Ranking variants of a minibinder against a DUF1836 protein

Our target is a DUF1836 domain-containing protein from Eubacteriales, with this sequence: MPRYHEIPDIGLYLEQTIKYINEVLYPLGCIEVTSSMVSNYVKKGYIDRPVKKQYSAEQIARLFFLVMAKQVLSMENIVILFEMQKASYSSESAYNRFCDEMEETLRYMFAQNDDTIDANMLETPDTPENKILRSVVIAVSQIIYLNHCFEMRQEELKEMQRSDGRLLF

Our starting minibinder has this one: NPERSIMRLIEAMFRLGNAILRGDSNEEIDRELREVARRIEEAERDVRSPDLKFILSVNQELFRKFQRVAEEIARARQ

Every structure and every verdict on binding that follows is a computed prediction, and none has been measured.

We begin with R75S, in the binder's third helix, and the design ranks about level with the start. Arg75 only grazes the target's Leu168, and serine finds no lasting partner at all. The long, charged side chain apparently contributes little here. The start remains our working design, the one on which each new swap is made.

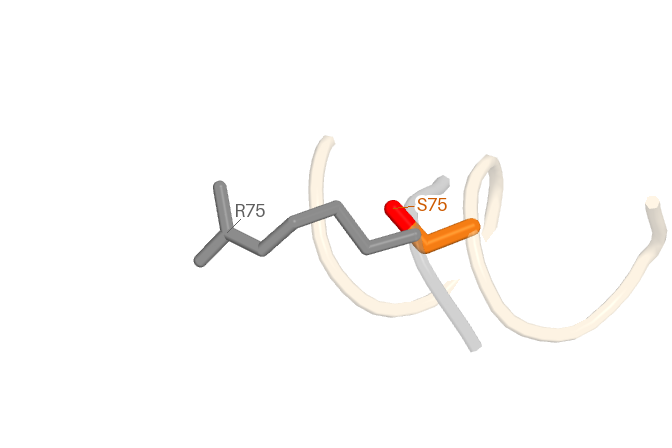
R75S, with the old side chain in gray and the new in orange; target residues are blue in the close-ups, though none is near enough to appear here. Only one of the repeated predictions is pictured each time, with dashes for its possible hydrogen bonds; the discussion ignores those that don't recur across predictions.

With R75K, the design is again essentially tied by the score. Lysine keeps the positive charge but has no stable contact with the target. Elsewhere, binder Val58 picks up target Val72, while binder Leu62 lets go of target Gln142. Position 75 seems peripheral, and Arg75 stays.

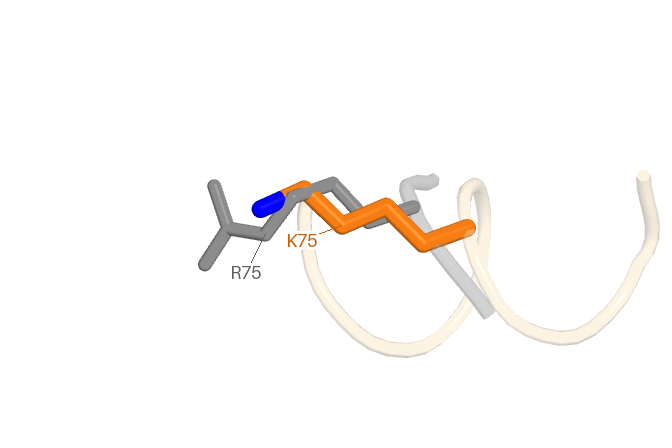
R75K, with no target residue near enough to be drawn.

Next is D51R, toward the other end of the third helix, and this design ranks lower. Asp51 rests against the target's Lys131. With arginine there, the binder cannot be placed with confidence, so we have no new contacts to read. A plausible explanation is that a longer, positive side chain is unwelcome beside a positive lysine. We keep Asp51.

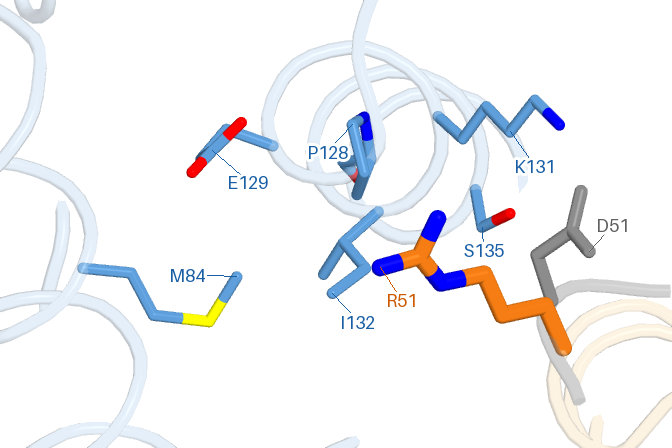
D51R laid onto the earlier design's pose, with target residues including Lys131, Ile132 and Ser135.

One helical turn along, I55L gives a design that is far superior by the score. Ile55 touches the target's Ser135, whereas leucine keeps that contact and also reaches Ile138 and Ala139. On the binder's first helix, Phe14 and Arg15 both come against the target's loop residue Asp115. Leucine and isoleucine are the same size, but leucine branches farther from the backbone, which probably puts its nonpolar tip where this target helix can receive it. This becomes the working design.

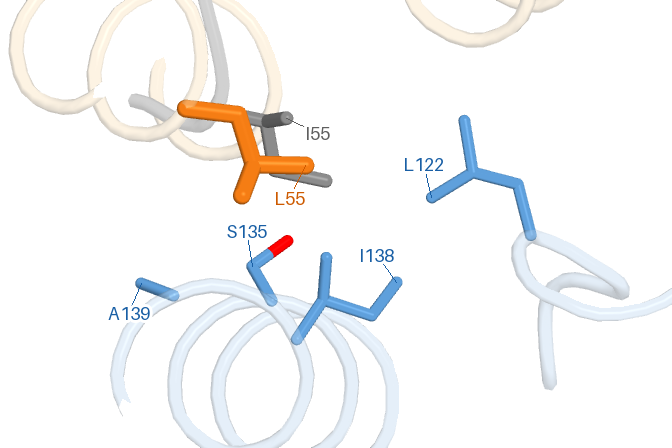
I55L among target residues Leu122, Ser135, Ile138 and Ala139.

On the first helix, the swap N18Y ranks lower than the working design. Asn18 forms hydrogen bonds with the target's Asp115 and Tyr145. Tyrosine gives those up to lean on target Gln112, and binder Phe14 and Arg15 lose Asp115 too. There are gains near the binder's N terminus, where Glu3 meets target Leu122 and Glu123, and Arg4 forms a salt bridge with that same glutamate. They seem not to make up for a small amide with well-placed polar partners, and Asn18 stays.

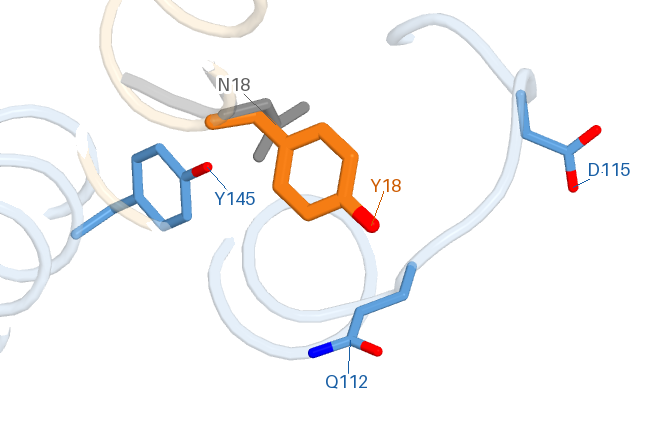
N18Y with target residues Gln112, Asp115 and Tyr145.

Back on the third helix, F54Y is far inferior by the score. Phe54 lies across a mostly nonpolar target patch made of Val72, Leu73, Ser135, Val136 and Ala139. Tyrosine holds on to Val72 and Leu73, and even forms a hydrogen bond to the Leu73 backbone, but it loses the helical side of the patch. Binder Val58 gains target Ile143. The likely lesson is that accommodating a hydroxyl can cost more in packing than its hydrogen bond returns. The swap is dropped.

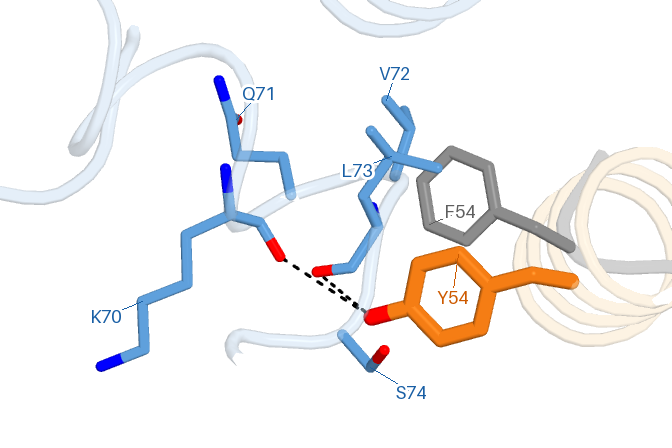
F54Y, with the old binder laid onto the new pose, beside target residues Lys70 through Ser74.

Now take L55W, which ranks far lower. Leu55 fits against the target's Ser135, Ile138 and Ala139, while the tryptophan design yields no reliable arrangement of the complex. Tryptophan is hydrophobic too, but its broad, rigid rings are presumably too much for a space that suits leucine. We keep Leu55.

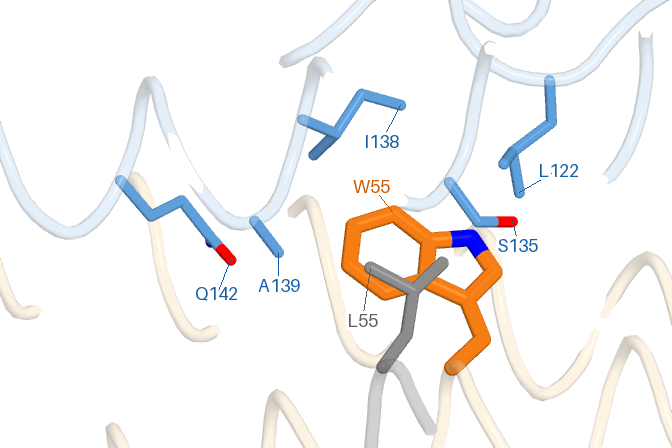
L55W with target residues Leu122, Ser135, Ile138, Ala139 and Gln142.

The design with D51W is far inferior by the score. In the working design, Asp51 only brushes the target's Lys131 and Ser135. Tryptophan settles against Lys131 and Ile132, which locally looks like a gain. However, binder Leu55 loses target Ala139, and on the first helix Met13 and Phe14 lose target Leu146 and Asp115, respectively. Bulk at this edge may disturb the seating of the whole binder, which would fit the arginine result as well. Asp51 stays.

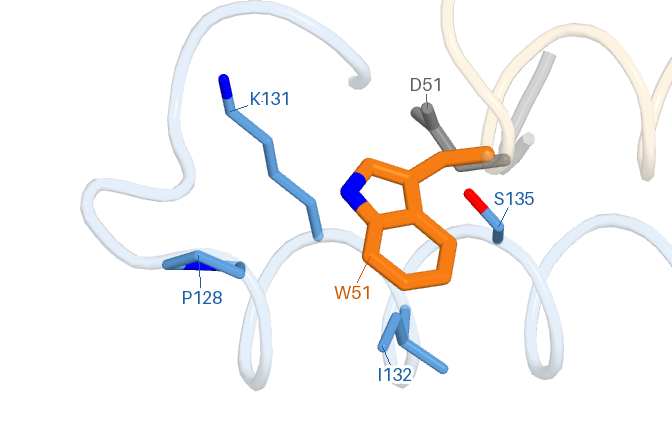
D51W with target residues Pro128, Lys131, Ile132 and Ser135.

We return to position 54 with F54Q, and the design ranks far lower. Of the target patch that phenylalanine covers, glutamine retains only Val72, touching it and forming a hydrogen bond to its backbone. The binder's neighboring residues change too: Leu55 loses target Ser135, and Val58 trades target Ala139 for Ile143. As with tyrosine, a polar group finds a backbone partner while the wider packing falls away, suggesting that this site prefers a purely nonpolar side chain. The working design is unchanged.

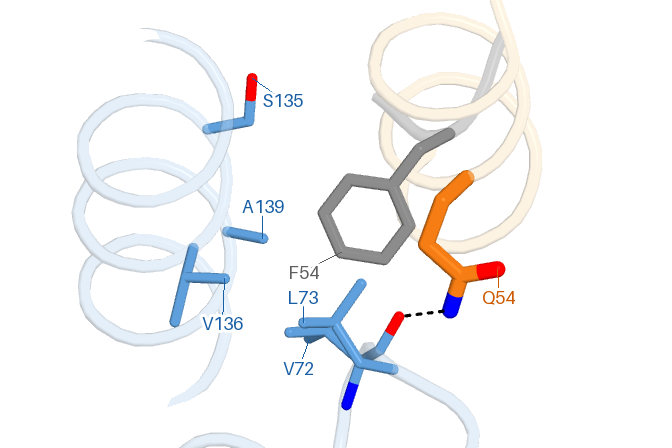
F54Q with target residues Val72, Leu73, Ser135, Val136 and Ala139.

The swap I10Q, on the first helix, comes out far inferior by the score. Ile10 sits against the target's Ile117 and Gln142. Glutamine contacts Ile138 and Gln142, with a backbone hydrogen bond to the latter, and the binder shifts on the target. Binder Met7 comes off target Ile117, and binder Phe54 comes off target Ser135 and Val136. We can infer that the hydrophobic isoleucine helps set the position of both helices, and it is retained.

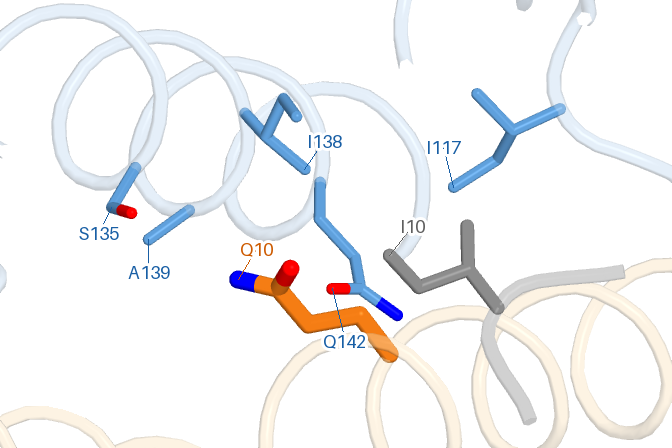
I10Q with target residues Ile117, Ser135, Ile138, Ala139 and Gln142.

In the middle of the third helix, L62I ranks lower. Both side chains touch the target's Gln142, Ile143 and Leu146, so the local contacts do not explain the result. Farther off, binder Lys65 gains target Leu146, but binder Met13, Phe14 and Ile73 lose target Leu146, Asp115 and Leu157, respectively. Perhaps branching next to the backbone subtly changes how the helices sit. We keep Leu62.

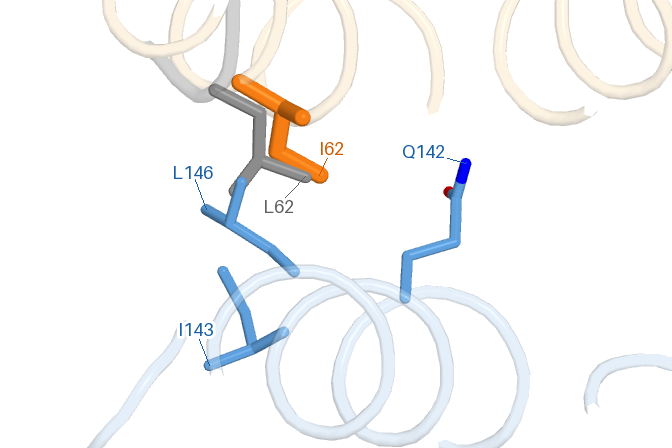
L62I with target residues Gln142, Ile143 and Leu146.

A turn farther on, F66K gives a design that ranks far lower. Phe66 lies against the target's Leu146, and with lysine the prediction offers no trustworthy placement of the binder. Burying a charge without a partner is costly, and that may be the difficulty beside this nonpolar stretch of the target. The swap is not carried forward.

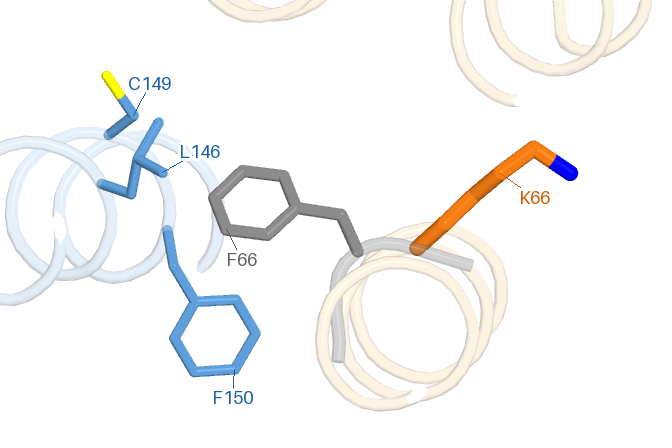
F66K laid onto the earlier design's pose, with target residues Leu146, Cys149 and Phe150.

With I10Y, on the first helix, the design is far inferior by the score. Where isoleucine meets the target's Ile117 and Gln142, tyrosine leaves the complex too uncertain for us to describe its contacts. Taken together with glutamine, this suggests a site that needs a compact, nonpolar side chain. Ile10 stays.

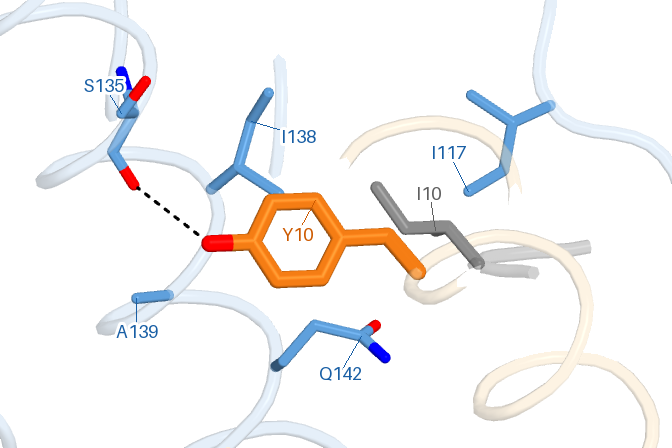
I10Y with target residues Ile117, Ser135, Ile138, Ala139 and Gln142.

Now consider F66A, which is superior by the score. The ring's contact with target Leu146 goes, and alanine meets target Phe150 instead. Other parts of the binder gain as well: Phe14 reaches target Gln112, Ile20 reaches Phe150, and Val58 reaches Ile143. Binder Arg77 also no longer sits close to the like charge of target Arg153. A small side chain probably lets the helices settle more snugly, whereas lysine would have kept much of the bulk and added a charge. The working design now carries I55L+F66A.

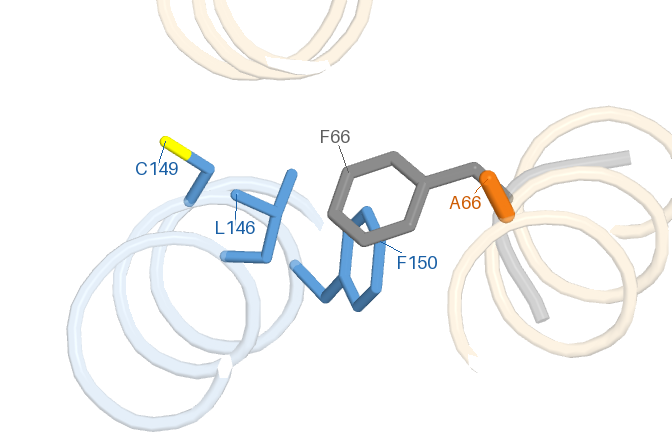
F66A with target residues Leu146, Cys149 and Phe150.

On that background, F54I ranks higher. Isoleucine keeps the target's Val72, Leu73 and Ser135, while giving up Val136 and Ala139. Nearby, binder Asp51 gains a contact with target Ile132 and a backbone hydrogen bond with Ser135, and binder Ile10 renews its contact with target Ile117. Unlike tyrosine and glutamine, isoleucine is wholly nonpolar and still bridges the target's loop and helix. Its smaller size may allow its neighbors to approach more closely. The swap is kept.

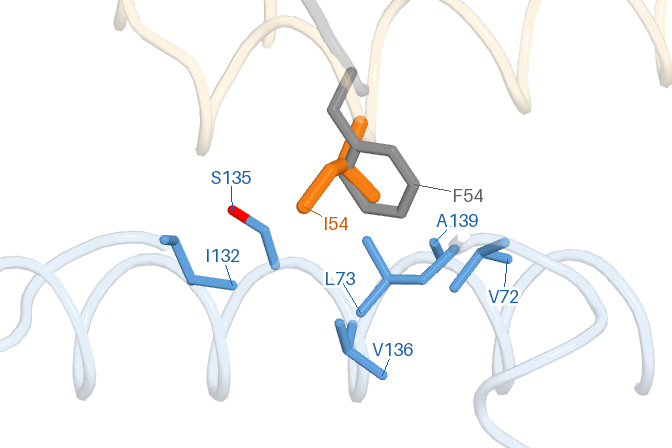
F54I with target residues Val72, Leu73, Ile132, Ser135, Val136 and Ala139.

The best design overall is therefore F54I+I55L+F66A. It ranks far higher than the start, and its interface is predicted with confidence. Here is its sequence: NPERSIMRLIEAMFRLGNAILRGDSNEEIDRELREVARRIEEAERDVRSPDLKILLSVNQELFRKAQRVAEEIARARQ

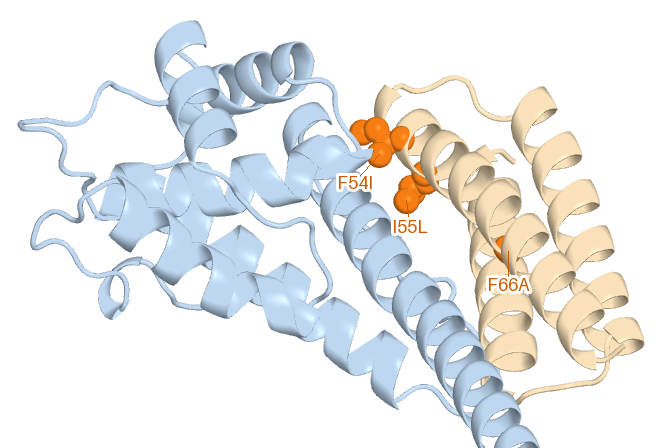
The whole final complex, with the target in pale blue, the binder in pale orange and the side chains that differ from the start as orange spheres.

So what does this target want from a binder? The predictions favor two helices presenting well-fitted nonpolar side chains to the target's helical surface from Ser135 to Phe150 and to the loops beside it. On the binder's third helix, that means isoleucine at 54 against target Val72 and Leu73, leucine at 55 against Ile138 and Ala139, leucine at 62 against Ile143 and Leu146, and a small alanine at 66 facing Phe150. On the first helix, it means a compact isoleucine at 10 against target Ile117. Binder Phe14 also packs broadly in the model, though no swap tests it.

Around that core, the predictions favor short polar side chains, with binder Asn18 bonding to target Asp115 and Tyr145, and binder Asp51 beside target Lys131. Binder position 75 appears tolerant. They disfavor polar groups at binder positions 10 and 54, positive charge at 51 and 66, and large rings at 10, 18, 51 and 55. Shape matters even between isomers, with leucine preferred to isoleucine at both 55 and 62. In these models, a swap is best judged by how the whole interface sits, because a new local contact can come with losses elsewhere.